Client: This site sets greasy leucine and methionine side chains right beside arginines and lysines. How can a small helical binder cover the nonpolar surface while satisfying the charges? The target is an anti-sigma factor antagonist from a Phycisphaerae bacterium.

The target sequence is MSIRVVRADERLSHVALSGQLTQLGVERAMGEFLTHTAKRGVDTIVELTEVTFLASAGLGLLASVRKQLKRTGAKMVLLNPSAQVARAIRTSRMDILFPITDNLDQALAALGID

The starting minibinder is SSLLEKLSELLDTVFIDYILYEDEGHSEKKLEKYKKKAKKKVDKLKKKVEEALKKENSEKKTKYYNELIKMIQKFIDD

Computed backbone of the complex, before any changes:
């Protein structure tokens, strides 16, 4: 699991994840991910373009970040998961917590950012 | 194999249901009651997973499931 910061300003955190969001990957990268997302406390895009596998530990990480963002009134959306990853999220009903978007314009619109 | 995979699916179900319930904005009393039930379900599944892992005799699988269950328990306790 790798992390890339795409955009970080006063209104938005945009972080791209890559690889496998498994228990081991989450444990190694959780601190860095929280630093760029939950600890910034602003509306957040988590980009899944390069994510190849999403296990329950990865869902737990995303849910933990959303839980912390919610305390400050910030929203979280997911960007560009593969069809298989998107299906897993929707089948688990987790898309209620994190809307799935297909491109940056949709993600920004979902957060109300022009 | 099959049993451990089924127990893993049950752990995932309990975890996802708890995440969704916590987010729905229930009263503190309802959330605390649900949390106690969720913890109980995870504890029962943990015991069954530990029993299944003894039959697998795999250090890698044992580490994986122990850490997964710890993560779920930590989420529910937070």
């Amino acid at each position: 699991m790798s992390i890339r910061v795409v955009r970080a300003d006063e209104r938005l955190s945009h972080v791209a994840l890559s690889g496998q969001l498994t228990q081991l990957g989450v444990e190694r990268a959780m601190g860095e991910f929280l630093t760029h997302t939950a600890k910034r406390g602003v509306d957040t895009i988590v980009e899944l373009t390069e994510v190849t596998f999403l296990a329950s530990a990865g869902l737990g990480l995303l849910a933990s970040v959303r839980k912390q963002l919610k305390r400050t009134g910030a929203k979280m959306v997911l960007l560009n998961p593969s069809a298989q990853v998107a299906r897993a999220i929707r089948t688990s009903r987790m898309d209620i917590l994190f809307p799935i978007t297909d491109n940056l314009d949709q993600a920004l619109a979902a957060l109300g950012i022009d | 194999s099959s049993l451990l995979e089924k127990l893993s699916e049950l752990l995932d179900t309990v975890f996802i249901d708890y995440i969704l319930y916590e987010d729905e904005g229930h009263s503190e009393k309802k959330l605390e009651k649900y949390k106690k039930k969720a913890k109980k379900k995870v504890d029962k599944l943990k015991k069954k997973v530990e029993e299944a892992l003894k039959k697998e005799n795999s250090e890698k699988k044992t580490k994986y499931y122990n850490e997964l269950i710890k993560m779920i328990q930590k989420f529910i306790d937070d």

Consultant: The site is mostly helical, and the binder meets it with its first and third helices. The structures and outcomes we discuss all come from computation, with no experiment behind them.

Client: Take Ile19Trp. The binder's Ile19, in the first helix, rests against the target's Ala63 and Met94.

Consultant: It is predicted to be very damaging, leaving no reliable binding arrangement. The indole ring is probably too bulky for this space.

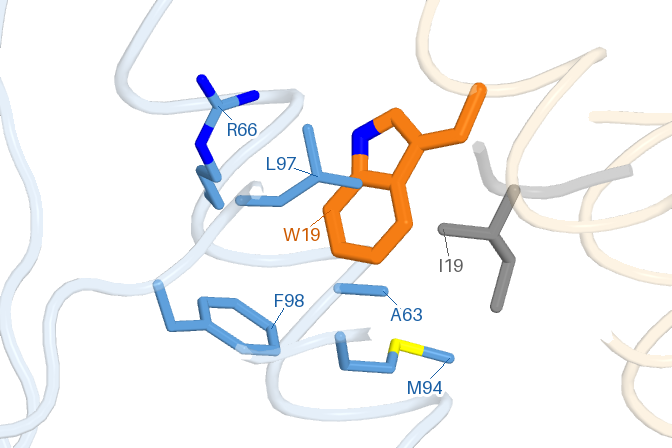
Ile19Trp near target Ala63, Met94 and Leu97, with the old side chain gray, the new one orange and target residues blue. These views use one predicted model apiece and draw its polar contacts as dashes; some don't hold up in repeat predictions, and the text doesn't count them.

Client: What about Glu67Lys? This third-helix glutamate touches the target's Gln23 and lies near its like-charged Glu27.

Consultant: Predicted binding is reduced, and the binder's placement becomes uncertain. Reversing the charge looks sensible on paper, so the contacts don't explain this.

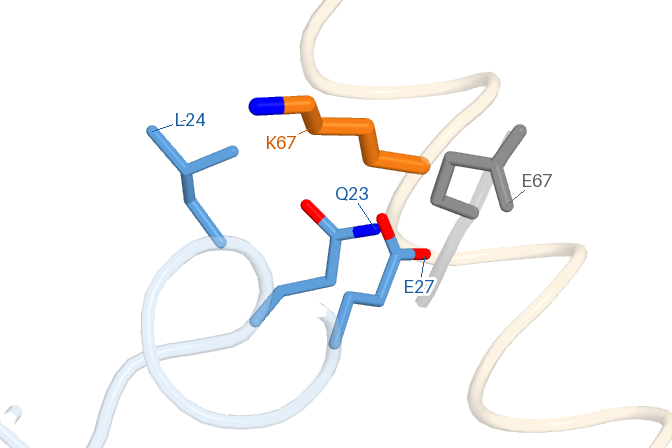
Glu67Lys laid onto the earlier design's pose, near target Gln23 and Glu27.

Client: Asp17Glu lengthens a first-helix acid that forms a salt bridge with the target's Arg93.

Consultant: That is predicted to be damaging, with no dependable complex. The charge is the same, so the extra methylene may misplace it.

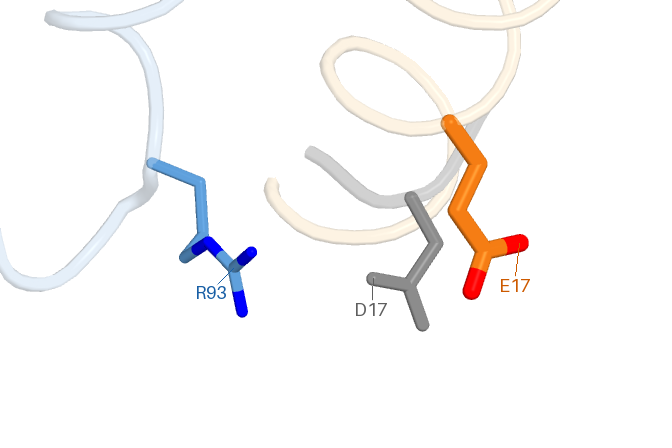
Asp17Glu with target Arg93.

Client: And Asp23Gln/Asp78Glu? The binder's Asp23 pairs with target Arg66 and Lys70 and touches Leu97, while its terminal Asp78 only grazes target Lys67.

Consultant: Predicted binding is sharply reduced, and no convincing fit emerges. Removing a charge that serves two basic residues is the likelier cause, though the replacements can't be separated.

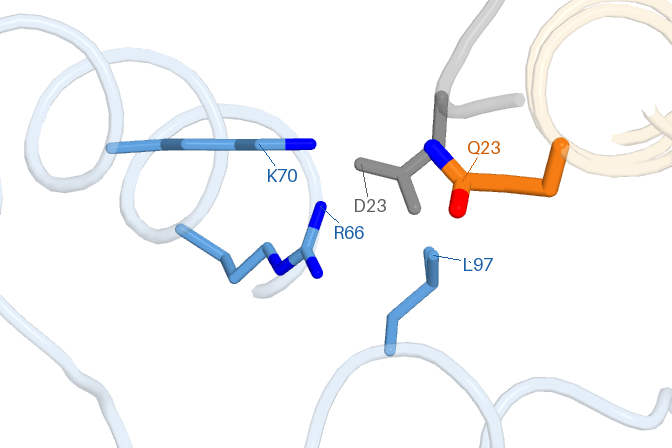
Asp23Gln with target Arg66, Lys70 and Leu97.

Client: Leu68Ile alters a third-helix residue that just brushes the target's Gln23 and Ser56.

Consultant: The candidate has greatly reduced predicted binding and no settled orientation. Such faint contacts don't account for that; branching next to the backbone might disturb the binder's own packing.

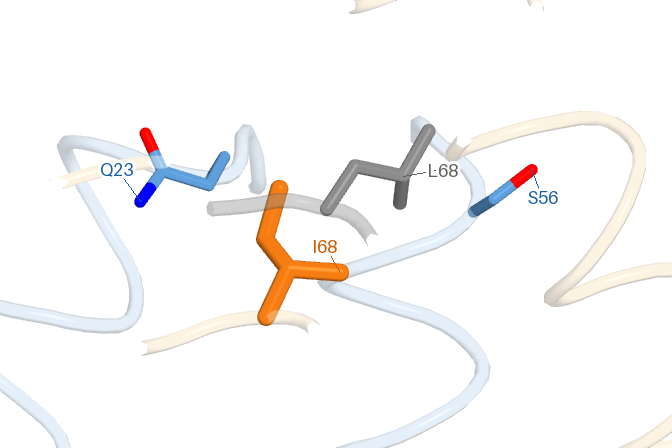
Leu68Ile near target Gln23 and Ser56.

Client: How does Ile16Gln fare? That first-helix isoleucine lies against the target's Ser92.

Consultant: It is predicted to be tolerated, with binding essentially unchanged. Glutamine keeps Ser92 and reaches target Met94, as does the binder's Leu20, while its Tyr64 loses target Gln23. The position seems to accept some polarity, but the starting design remains the current lead.

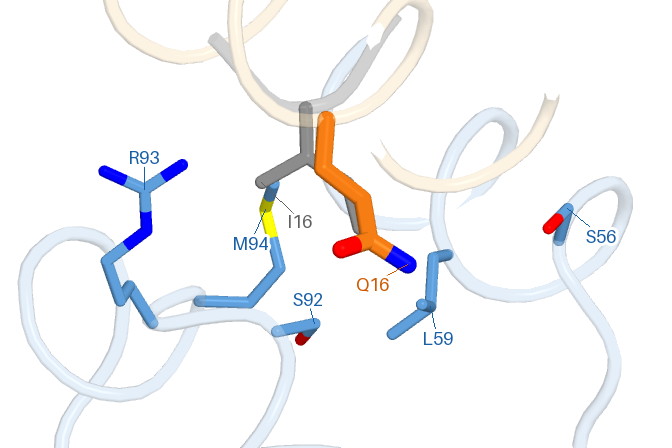
Ile16Gln with target Ser92 and Met94.

Client: Asp12Ala trims a first-helix residue that touches and hydrogen-bonds to the target's Ser56.

Consultant: Here predicted binding is reduced, and the model can't place the binder securely. A methyl group cannot accept that hydrogen bond, which plausibly helps position the helix.

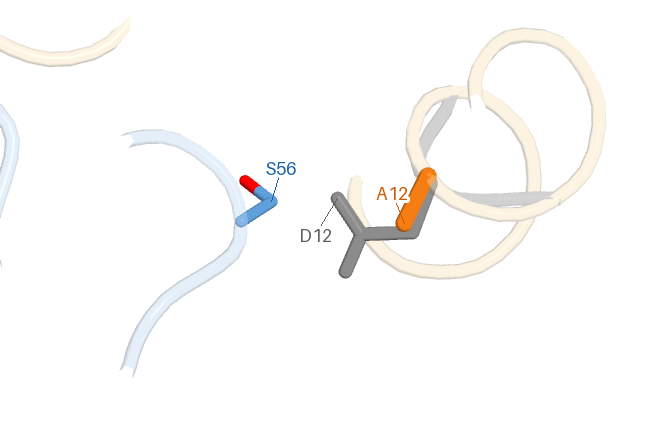
Asp12Ala laid onto the earlier design's pose, beside target Ser56.

Client: Consider Leu20Ile. The first-helix leucine sits against the target's Arg93 and Leu97.

Consultant: This is predicted to be strongly advantageous, and it becomes the current lead. Isoleucine keeps both contacts and adds target Met94 and Ile96, suggesting that its shape suits this hydrophobic patch.

The binder also shifts. Its Asp12 gains a hydrogen bond to the backbone of target Ala57, its Phe15 reaches Ser64, and its Ile16 reaches Leu59. In exchange, its Asp17 loses the Arg93 salt bridge, and its Ile19 and Glu22 no longer press against Met94 and Lys67, respectively.

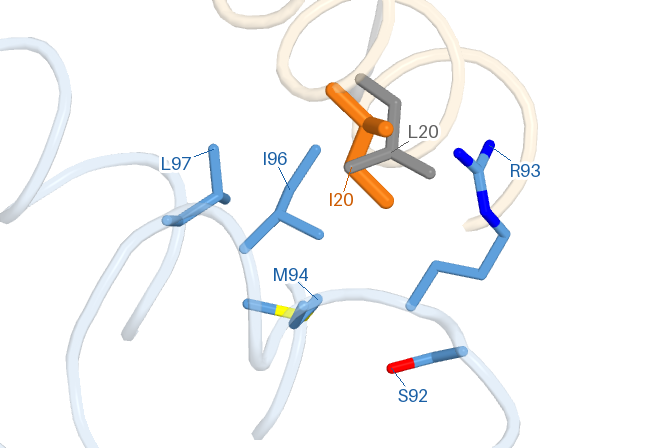
Leu20Ile with target Arg93, Met94, Ile96 and Leu97.

Client: What if that isoleucine, touching those four target residues, is replaced through Ile20Trp?

Consultant: Predicted binding is severely reduced, without a credible docked structure. A patch that accommodates a compact aliphatic group probably can't seat a broad, rigid ring.

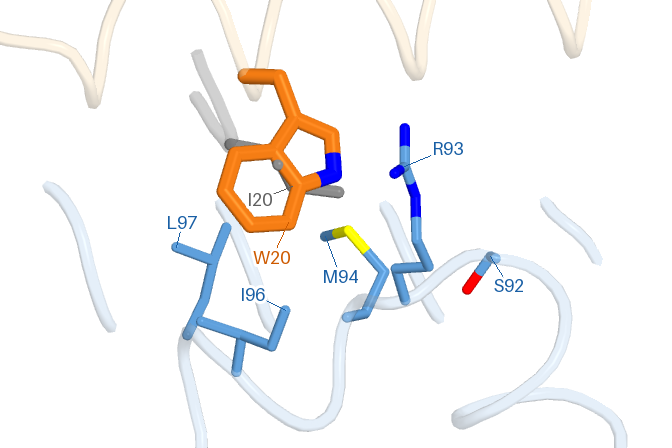
Ile20Trp with target Arg93, Met94, Ile96 and Leu97.

Client: Glu9Asp shortens a first-helix acid that has only marginal contact with the target's Ser56.

Consultant: It is predicted to be highly damaging. Aspartate does hydrogen-bond to Ser56, but the binder's Ile20 loses target Met94. Perhaps the new bond pulls the helix out of position; an added hydrogen bond is no guarantee of a gain.

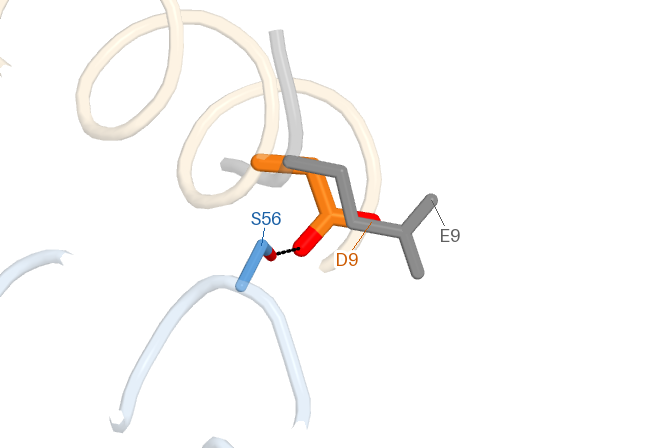
Glu9Asp with target Ser56.

Client: And Tyr64Trp? In the current lead, this third-helix tyrosine leans on the target's Gln23 and Glu27.

Consultant: Predicted binding is markedly reduced, and the complex is no longer well defined. The larger ring may not fit where the phenol lies.

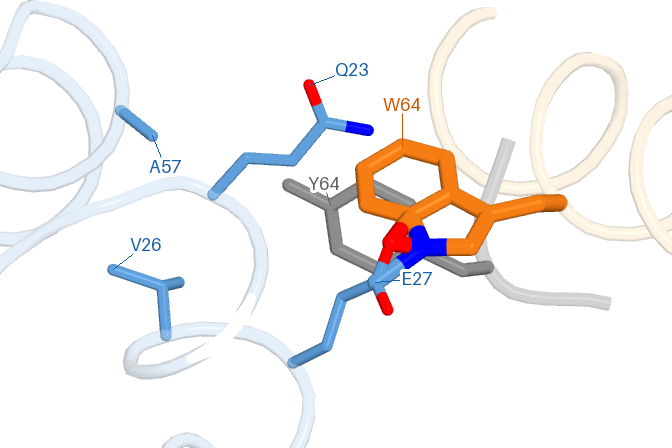
Tyr64Trp with target Gln23, Val26 and Glu27.

Client: Glu24Asp affects a first-helix glutamate that now pairs with the target's Arg93 and touches Ile96.

Consultant: The replacement is predicted to be very damaging, with no trustworthy binding mode. Aspartate keeps the charge but probably lacks the reach.

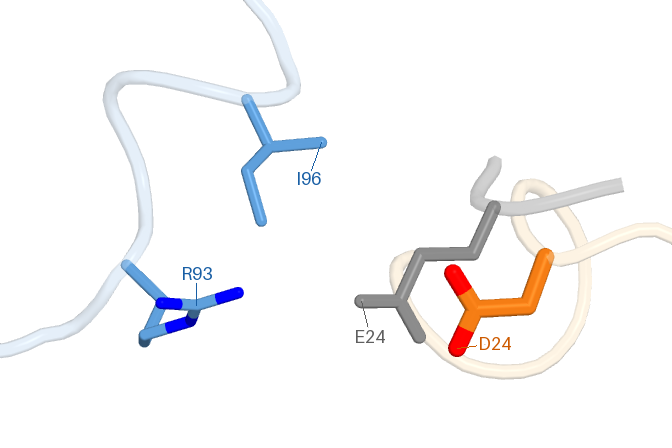
Glu24Asp with target Arg93 and Ile96.

Client: What about Glu24Asp/Tyr65Ser? Besides that glutamate, it changes a third-helix tyrosine that lies against the target's Gln23 and hydrogen-bonds to it.

Consultant: Again, predicted binding is greatly reduced. Neither shorter residue holds a stable contact with the target, and the binder's Ile20 loses target Met94. Glu24Asp alone is predicted to do heavy damage, so the serine's share is unknown.

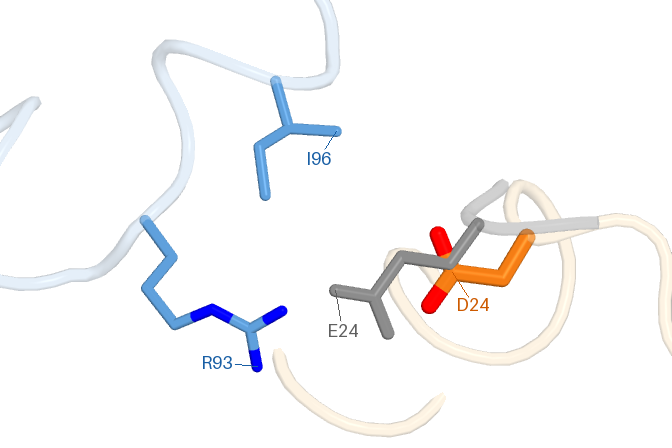
Glu24Asp, from the paired replacement, with target Arg93 and Ile96.

Client: Asp12Tyr exchanges the aspartate that hydrogen-bonds to target Ser56 and the Ala57 backbone.

Consultant: That is predicted to be damaging. The ring covers target Ser56, Ala57 and Gly60 but makes neither hydrogen bond. Together with the alanine result, this suggests that polar bonding matters more here than covered surface.

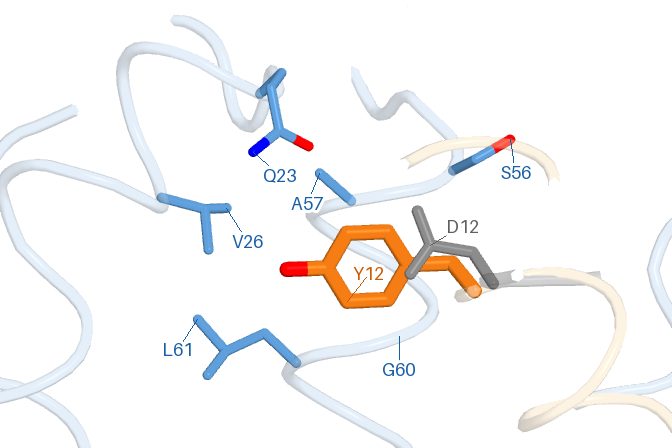
Asp12Tyr with target Ser56, Ala57 and Gly60.

Client: How about Ile20Tyr, at the isoleucine touching target Arg93, Met94, Ile96 and Leu97?

Consultant: Predicted binding is drastically reduced, and the binder finds no clear seat. As with tryptophan, an aromatic ring seems ill-shaped for this patch.

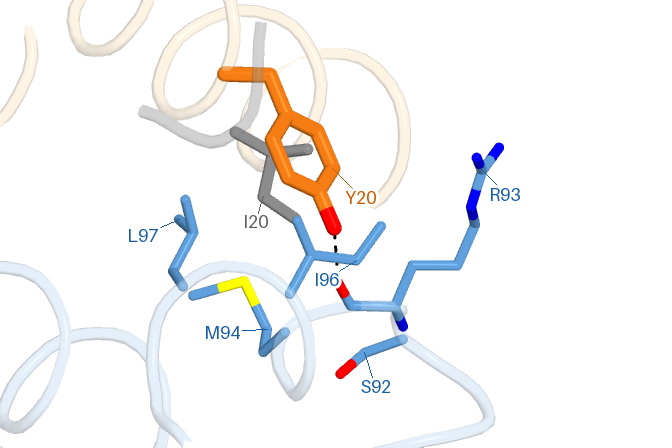
Ile20Tyr with target Arg93, Met94, Ile96 and Leu97.

Client: Phe75Asp puts an acid in place of a third-helix ring lying across the target's Ser64, Lys67 and Gln68.

Consultant: Predicted binding is greatly improved, making this candidate the current lead. Aspartate hydrogen-bonds to Ser64 and stays against Lys67; this polar, basic surface probably suits a carboxylate better than a phenyl ring.

Elsewhere, the binder's Tyr64 trades target Gln23 for Val26 and Met30, and its Met71 gains Leu34, although its Ile20 loses Leu97. The smaller residue may let the third helix settle onto nonpolar surface.

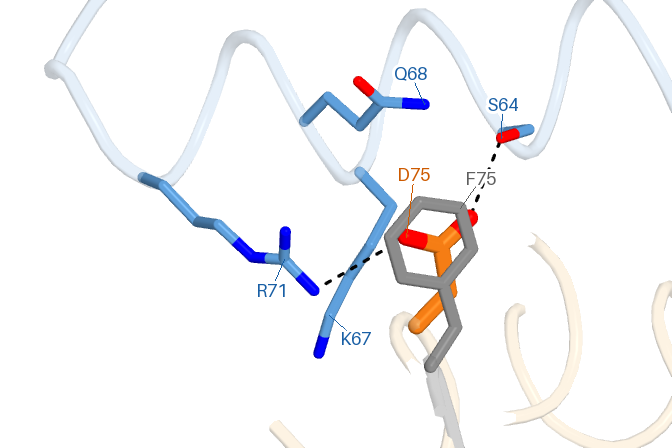
Phe75Asp with target Ser64, Lys67, Gln68 and Arg71.

Client: Lys60Met changes a third-helix lysine that scarcely reaches the target's Glu27.

Consultant: It is predicted to be tolerated, with no real change, so the current lead keeps its lysine. Methionine is just as peripheral, and the binder's Lys61 picks up a salt bridge with Glu27, possibly offsetting the lost charge.

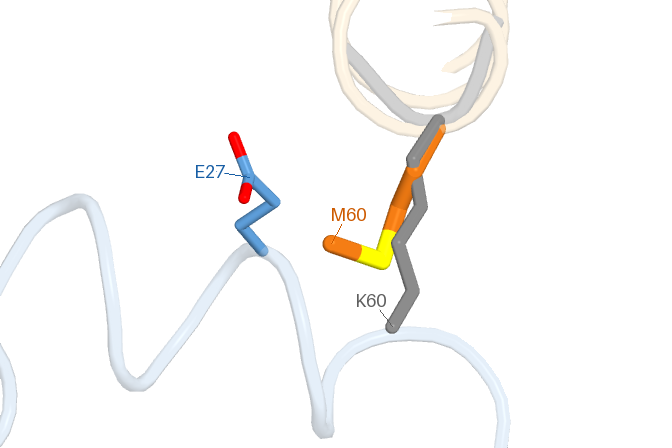
Lys60Met near target Glu27.

Client: And Asp23Glu/Glu50Gln? The binder's Asp23 still pairs with target Arg66 and Lys70 and touches Leu97. Its Glu50, in the second helix, has no lasting target contact.

Consultant: The pair is predicted to be advantageous and is carried forward. Glu23 keeps both salt bridges and Leu97 and adds target Ile96, while the binder's Ile20 loses Met94. Gln50 makes no lasting contact either. The longer acid is the plausible contributor, but neither replacement is assessed alone.

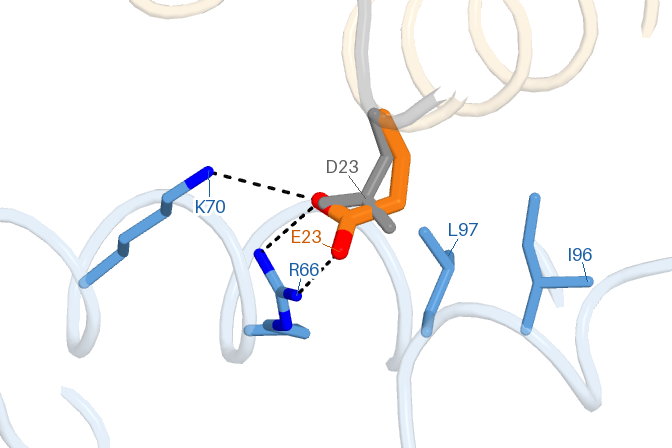
Asp23Glu with target Arg66, Lys70, Ile96 and Leu97.

Client: Which design comes out best overall?

Consultant: The one carrying Leu20Ile/Asp23Glu/Glu50Gln/Phe75Asp. Its predicted binding is greatly improved over the start, and its interface is modelled with confidence.

Its sequence is SSLLEKLSELLDTVFIDYIIYEEEGHSEKKLEKYKKKAKKKVDKLKKKVQEALKKENSEKKTKYYNELIKMIQKDIDD

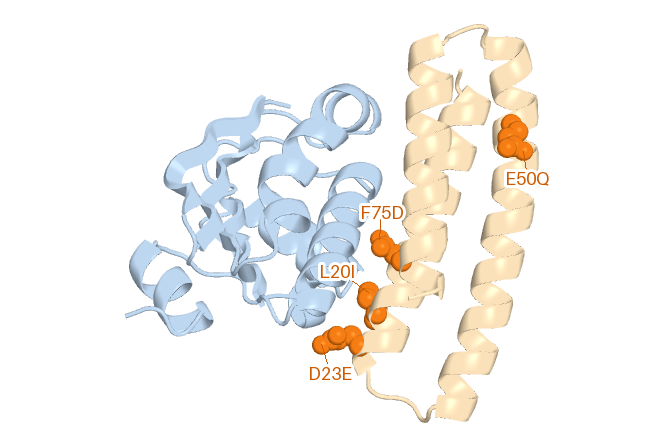
The whole final complex, with the target pale blue, the binder pale orange and side chains that differ from the start as orange spheres.

Client: So what does this target want from a binder?

Consultant: The predictions favor a snug nonpolar center bordered by well-placed acids. On the binder's first helix, Phe15, Ile16 and Ile19 cover the target's surface around Leu59, Gly60, Ala63, Met94 and Leu97, with position 16 also tolerating glutamine in the starting design. Position 20 prefers isoleucine, against target Arg93 and Ile96. On the third helix, Tyr64 and Met71 cover target Val26, Met30 and Leu34, while Tyr65 hydrogen-bonds to Gln23.

Around that center, the predictions favor aspartate at binder position 12 for target Ser56 and the Ala57 backbone. Glutamates at 22, 23 and 24 meet target Lys67, the Arg66 and Lys70 pair, and Arg93, respectively. Aspartate at 75 bonds to target Ser64 and, with the binder's Asp78, pairs with Arg71.

They disfavor tryptophan at binder positions 19, 20 and 64, tyrosine at 12 and 20, alanine at 12, lysine at 67, and probably loss of the charge at 23. Even conservative replacements need care: shortening the acids at 9 or 24, lengthening the one at 17, and swapping leucine for isoleucine at 68 are all predicted to be damaging.